Side-chain recognition in a minibinder for asparagine synthase

The target is glutamine-hydrolyzing asparagine synthase, the enzyme that makes asparagine from aspartate. The chain used here may represent only one domain.

Target sequence: MCGITGFWNLDGKPVNREELIRFTNQISHRGPDGWDVHIFDSASLGFGHRRLAIIDTTDAGRQPMSYANRYWMVFNGELYNFVELRKELEGLGYQFTTDSDTEVVLASYDKWGEDCQFKFNGMWALVIWDTQEKDCLHHVTASV

The site consists of largely hydrophobic β-strands, bordered by loops and helices that carry several acidic side chains. The binder is a 68-residue miniprotein.

Starting binder sequence: RLRRVRLREFPNGSAALRVERDGGLYLAVRNLKPAYAELARRMFATVEEAIRDGRSPRLEFAVDDLPQ

Modelled complex:
Amino acid sequence: MCGITGFWNLDGKPVNREELIRFTNQISHRGPDGWDVHIFDSASLGFGHRRLAIIDTTDAGRQPMSYANRYWMVFNGELYNFVELRKELEGLGYQFTTDSDTEVVLASYDKWGEDCQFKFNGMWALVIWDTQEKDCLHHVTASV
Amino acid sequence: RLRRVRLREFPNGSAALRVERDGGLYLAVRNLKPAYAELARRMFATVEEAIRDGRSPRLEFAVDDLPQ
Repeated sequence: MCGITGFWNLDGKPVNREELIRFTNQISHRGPDGWDVHIFDSASLGFGHRRLAIIDTTDAGRQPMSYANRYWMVFNGELYNFVELRKELEGLGYQFTTDSDTEVVLASYDKWGEDCQFKFNGMWALVIWDTQEKDCLHHVTASV
Repeated sequence: RLRRVRLREFPNGSAALRVERDGGLYLAVRNLKPAYAELARRMFATVEEAIRDGRSPRLEFAVDDLPQ
């Protein structure tokens, strides 16, 4: 059971770290939780993640998660078919460093874009920041 | 600078929001209570107004406790 948060200052002001920490920690009344935040200074954006399972404190599955030096994600959910998706992606040349379904989500997004969600079996809320997305005119002309 | 926002809603109650700027933000929610799909709609409306009116609000989101 997890929580995801974020701020995106469209006026370009820096995200205040302490404010994001407070926002991240107020989304539940449960007992002690693990949490983390990540600030993207160049984008005036911040992600927050909170999880209840203190037992799961390893670096594997730690969020916000980066992938391929390009994507950052916060993810709340479960991807039930992630083993099958991982195998498919490995057959397409992807490599994985964790056993987490979270990493599989990011690799799926890299491969299939927004349509990756149609491959997912599960329940989720997620936010992905693509640090390399350029002007989306190319996406408009390529759509069918 | 904000370029475009797109909201897709699906019959099963899922929603996906894409916001394009220098870099891109993708929000997707599946099979959650209406309140979470409403979050995607609120973010869409906020960004659309910002693009149309030239305002620069802060976007915020919080999603907690997936339904069983």

At the outset, the binder's third strand pairs with the backbone of target Trp124, Leu126, Ile128 and Asp130, and its fourth strand with target Ile4, Gly6 and Trp8. Binder Arg6, Arg8 and Arg18 form salt bridges with target Glu114.

All structures and outcomes described here are computed, and none comes from an experiment. Every substitution is in the binder, and each mutant is built on and compared with the running best, initially the starting design.

1. Gly24Ser is predicted to weaken binding greatly. Gly24, in the third strand, makes a backbone hydrogen bond with target Asp130, whereas the serine mutant cannot be placed reliably on the target. The position may need glycine's conformational freedom. The starting design is retained.

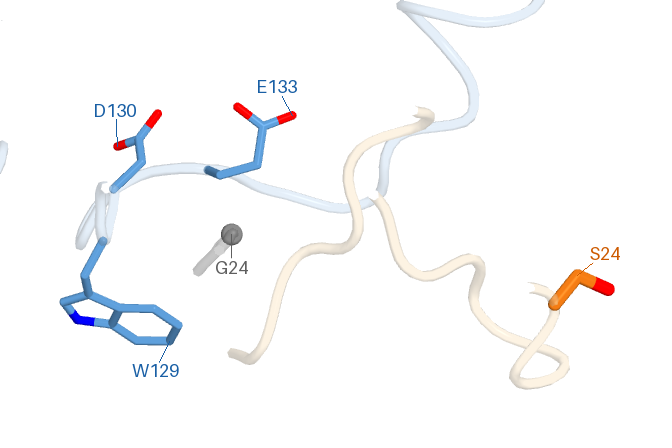
Gly24Ser laid onto the earlier pose, with the old residue gray, the new orange, and target Trp129, Asp130 and Glu133 blue. Dashes in these pictures mark polar contacts in a single prediction; the text goes by what most predictions agree on, which may be fewer bonds.

2. Gly23Leu is disfavored by the calculation. The loop glycine only grazes target Trp129, Asp130 and Glu133, and leucine finds no firm contact either. The binder shifts, separating its Leu25, Leu27 and Ser56 from target Trp129, Val127 and Leu10, respectively. The added bulk appears to cost packing elsewhere.

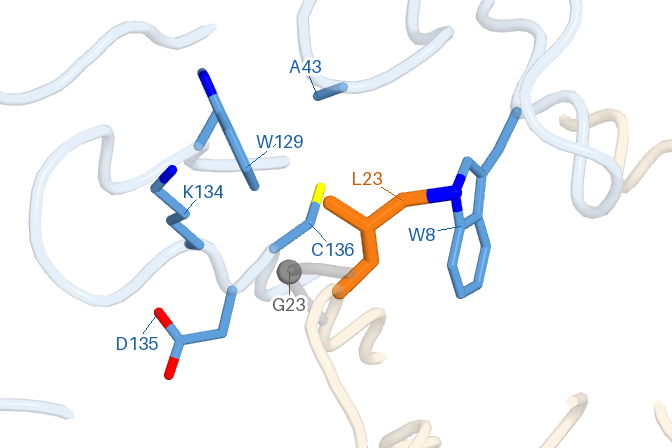
Gly23Leu near target Ala43, Trp129, Lys134 and Asp135, with the old binder laid onto the new pose.

3. Phe61Gln is expected to reduce affinity. From the fourth strand, the phenylalanine packs against target Ile4, Thr5, Gly6, Phe47, Val74 and Val127. Glutamine instead hydrogen-bonds to target Asn76, and its backbone partner changes from Gly6 to Ile4 as the binder moves. A polar amide is probably a poor match for the hydrophobic patch that the ring covers.

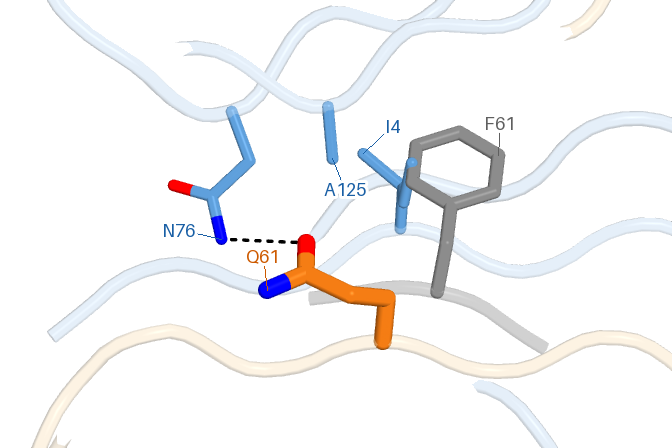
Phe61Gln with target Ile4, Asn76 and Ala125, the old binder superimposed on the new pose.

4. The double mutant Arg6Glu and Arg58Met is a much poorer predicted binder. Arg6, in the first strand, forms a salt bridge with target Glu114, while loop residue Arg58 forms one with target Glu19 and lies against Phe7 and Asn9. No dependable complex emerges for the mutant. Lost charge complementarity is a plausible cause, but the two effects cannot be separated.

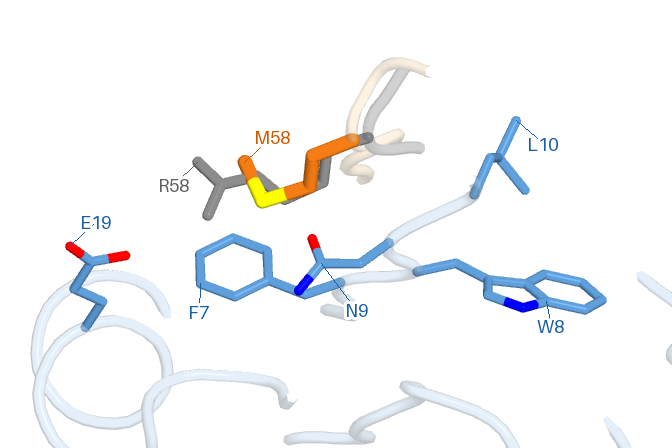
Arg58Met beside target Phe7, Asn9 and Glu19.

5. Phe10Ile is predicted to diminish binding sharply. The first-strand phenylalanine rests on target Gln117 and Phe118, and with isoleucine the binder's placement becomes uncertain. A shorter, branched side chain may be unable to reproduce the ring's broad contact with this helix.

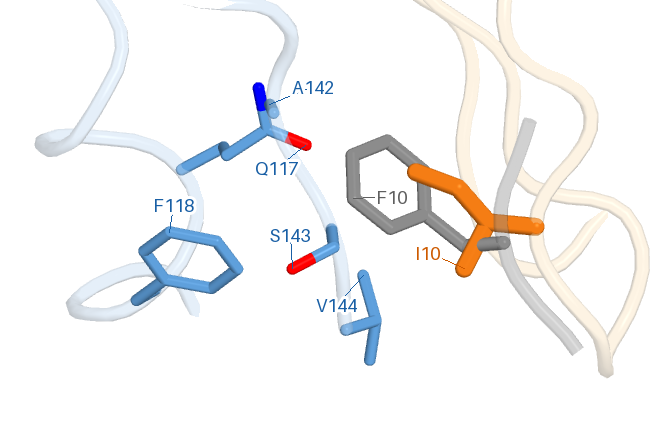
Phe10Ile beside target Gln117 and Phe118.

6. Together, Arg21Ala and Val63Ile are expected to enhance affinity. Loop position 21 still touches target Trp8, and fourth-strand position 63 still pairs with target Ile4 and packs against Ile4 and Ala125. The unchanged contacts do not explain the gain. Isoleucine may fill its space more fully, but neither substitution is tested alone. Both enter the running best.

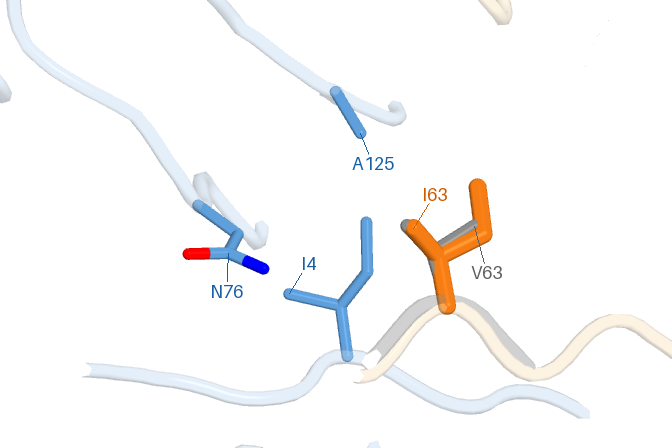
Val63Ile among target Ile4, Asn76 and Ala125.

7. The calculation strongly disfavors Ser56Pro. The loop serine lies against target Leu10 and Asp11. Proline keeps only Asp11, and binder Leu59 also loses its packing with Leu10. The proline ring may restrict the backbone just ahead of the fourth strand.

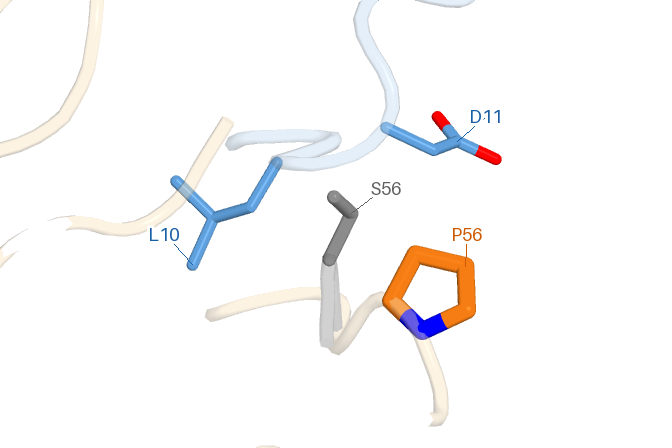
Ser56Pro next to target Leu10 and Asp11.

8. Glu60Arg is predicted to weaken binding markedly. This fourth-strand position stays against target Phe7, and the arginine gains a salt bridge with target Glu19. However, binder Arg58 loses both of those partners, and binder Phe61 loses target Phe47. The new arginine seems to displace its neighbor, so the salt bridge merely changes hands.

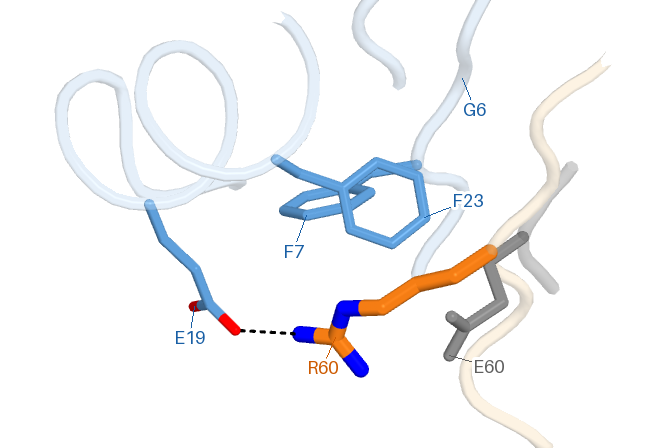
Glu60Arg with target Phe7, Glu19 and Phe23.

9. Gly23Ile makes a far poorer predicted binder. Unlike glycine, isoleucine packs against target Trp8, Ala43 and Leu45, but the binder moves. Despite some other new contacts, binder Gly24 loses its backbone bond to target Asp130, and binder Leu25 leaves target Phe47. As with leucine, bulk here seems to disturb the adjoining strand.

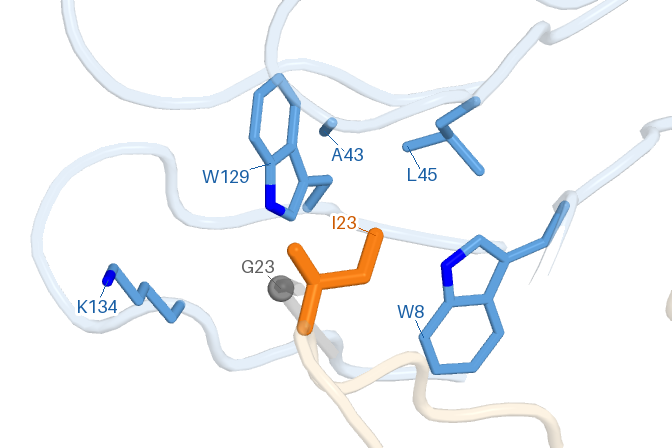
Gly23Ile near target Trp8, Ala43 and Leu45, with the old binder overlaid on the new pose.

10. Ser56Leu is expected to reduce affinity substantially. Leucine retains target Leu10 but gives up Asp11, and in the altered pose binder Arg18 and Tyr26 lose polar contacts with target Glu133 and Gln117, respectively. Taken with the proline result, this suggests that the loop suits a small, polar residue.

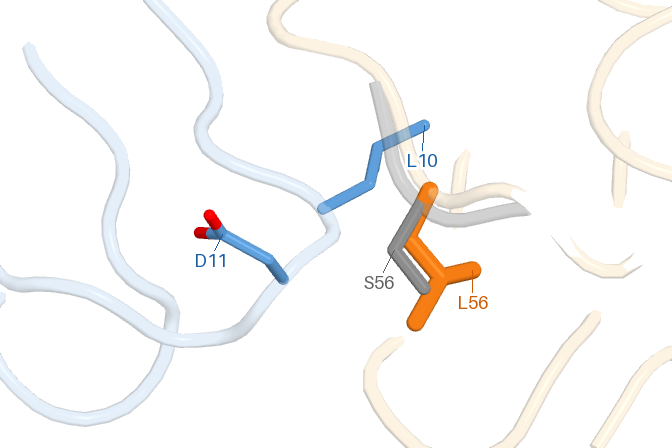
Ser56Leu next to target Leu10 and Asp11.

11. Ala21Asp is predicted to diminish binding greatly. Alanine touches target Trp8, as arginine does in the starting design, but aspartate finds no stable partner and the binder shifts. Both earlier residues can offer aliphatic carbon to the indole, which a short, charged side chain probably does less well.

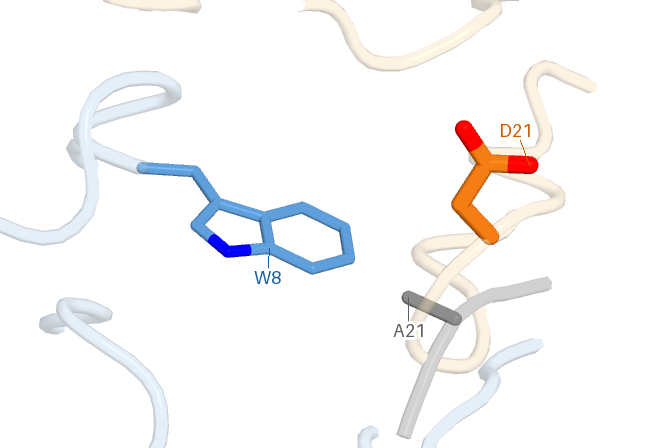
Ala21Asp and target Trp8.

12. Pro67Ala is favored by the calculation. The proline, in the C-terminal tail, only brushes target Met123, and alanine has no persistent contact. Binder Pro57 even loses its backbone bond to target Leu10, so the contacts leave the gain unexplained. Ala67 joins Ala21 and Ile63 in the running best.

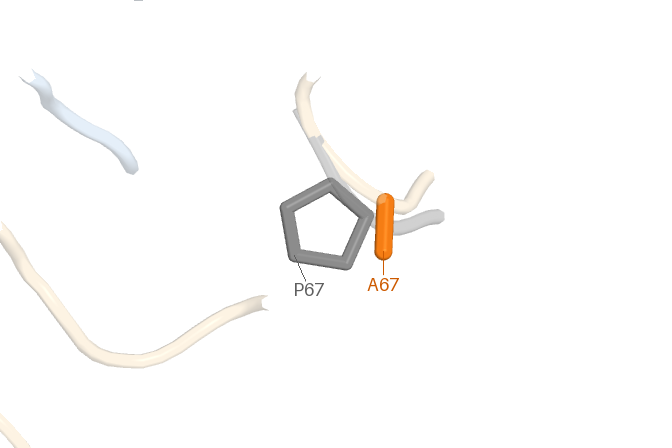
Pro67Ala, with no target residue near enough to draw.

13. Arg30Lys is predicted to weaken binding severely. In the third strand, arginine pairs with and packs against target Trp124 and hydrogen-bonds to the backbone of Gly122. Lysine instead forms salt bridges with target Glu114 and Asp135 in a different pose, where binder Arg6 and Arg8 lose Glu114. Positive charge alone seems insufficient, perhaps because the guanidinium group's shape and hydrogen bonding matter.

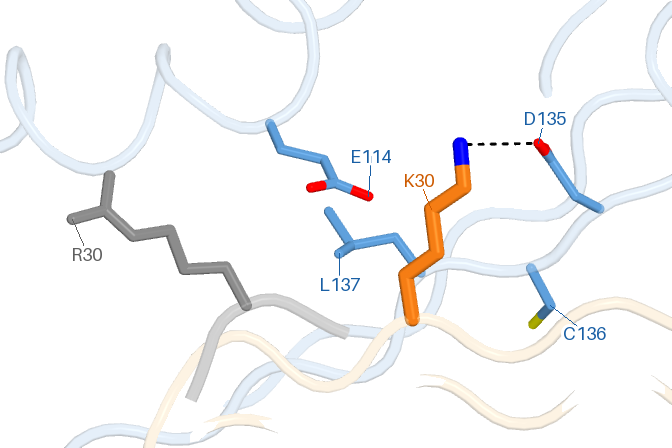
Arg30Lys with target Glu114, Asp135 and Cys136, the old binder laid onto the new pose.

14. Combining Gly24Phe with Ala67Leu yields a poorer predicted binder. Phenylalanine preserves the backbone bond to target Asp130 and leans on Glu133, while leucine reaches target Met123. Against these gains, binder Arg18 loses its salt bridge to Glu133 and binder Leu2 leaves target Trp8. The ring may crowd the glutamate, though either substitution could be responsible.

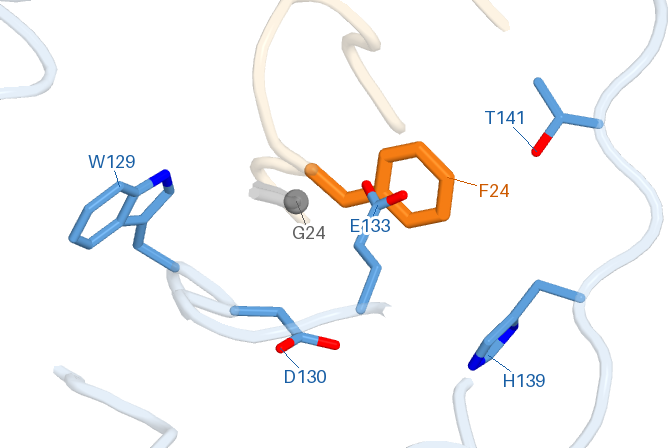
Gly24Phe near target Trp129, Asp130 and Glu133.

15. Glu60Leu with Asp64Thr is heavily disfavored by the calculation. The original fourth-strand residues lie against target Phe7 and Ile27, respectively, and the mutant has no trustworthy bound arrangement. Those nonpolar contacts do not reveal why the acidic pair is preferred, or which member matters.

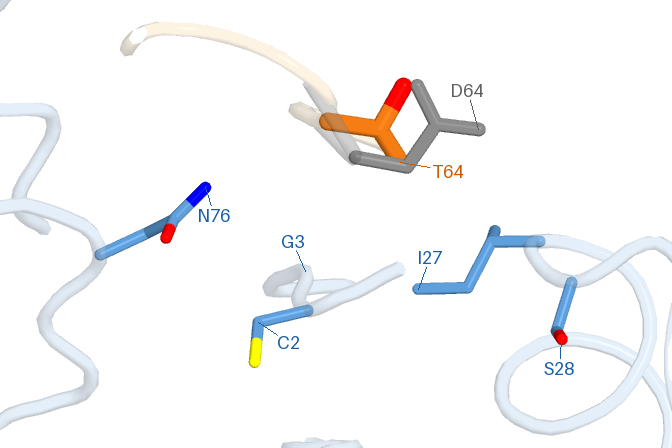
Asp64Thr among target Cys2, Gly3, Ile27 and Asn76.

16. Ala28Leu and Ile63Trp together are expected to reduce affinity steeply. Both positions keep their backbone pairing. Third-strand Leu28 adds target Gln117 and Trp124 to its Leu126 contact, and Trp63 still meets target Ile4 and Ala125. Elsewhere, binder Arg6 loses target Glu114 and binder Leu2 loses target Trp8. One or both larger side chains may overfill the interface.

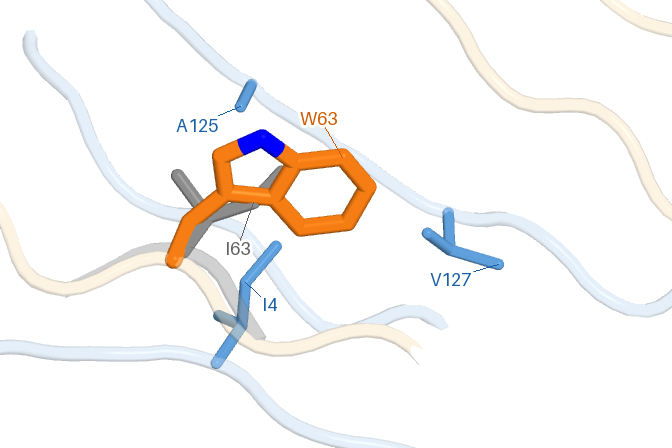
Ile63Trp with target Ile4, Ala125 and Val127.

17. Gly24Arg is a much poorer predicted binder. The backbone bond to target Asp130 disappears, and arginine merely skims Glu133 and Lys134. As the binder moves, its Arg6 and Arg8 part from target Glu114. Alongside the serine and phenylalanine mutants, this suggests that position 24 is best left without a side chain.

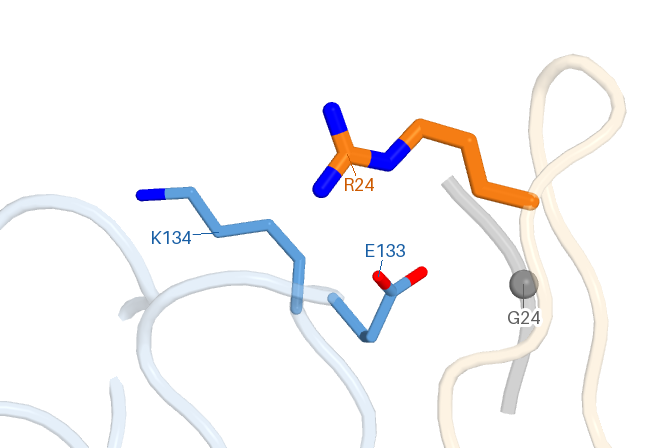
Gly24Arg near target Glu133 and Lys134, with the old binder superimposed on the new pose.

18. Leu32Pro is predicted to strengthen binding. The loop leucine has no lasting contact, whereas proline packs against target Met123. Binder Arg30 gains a hydrogen bond to the backbone of target Phe120, binder Asp65 gains one to target Asn76, and binder Asp64 meets target Met1, although binder Ile63 loses target Ala125. Proline may hold the loop in a shape that seats the nearby strand ends, and it is carried forward.

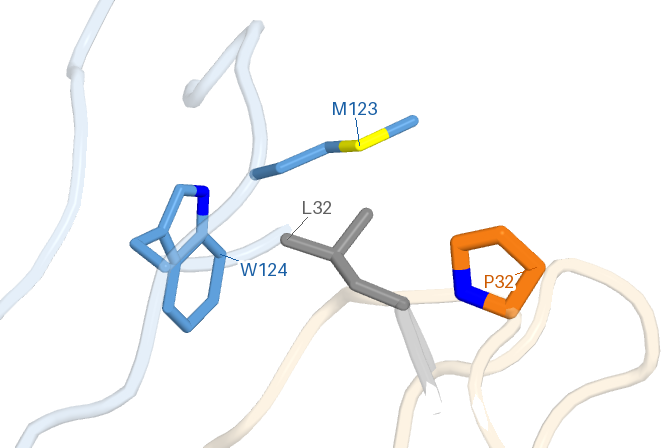
Leu32Pro beside target Met123 and Trp124.

This last mutant is the best design overall. It carries Arg21Ala, Leu32Pro, Val63Ile and Pro67Ala, has a confidently modelled interface, and is a far better predicted binder than the starting design.

Final binder sequence: RLRRVRLREFPNGSAALRVEADGGLYLAVRNPKPAYAELARRMFATVEEAIRDGRSPRLEFAIDDLAQ

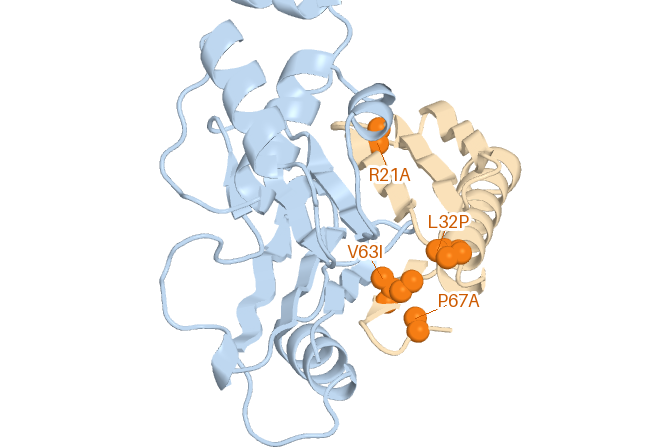
The final complex, with the target pale blue, the binder pale orange and the substituted side chains as orange spheres.

For this target, the predictions favor a binder whose third and fourth strands pair with the target's backbone and cover its hydrophobic surface with Leu25, Tyr26, Phe61 and Ile63. They prefer aromatic rings at binder positions 10 and 61, and arginine over lysine at 30. Binder arginines 6, 8 and 18 complement target Glu114, as binder Arg58 does target Glu19.

Around these contacts, the calculation favors a binder with glycine at 23 and 24, serine at 56, proline at 32 and alanine at 67, and with alanine at 21 in combination with isoleucine at 63. It argues against bulk at 23 and 24, aspartate at 21, a polar amide at 61 and a competing arginine at 60. On the evidence of paired substitutions only, it also argues against replacing arginines 6 and 58, removing the acids at 60 and 64, or enlarging 28 and 63. New local contacts generally bring no predicted benefit when they come at the expense of existing strand pairing or salt bridges.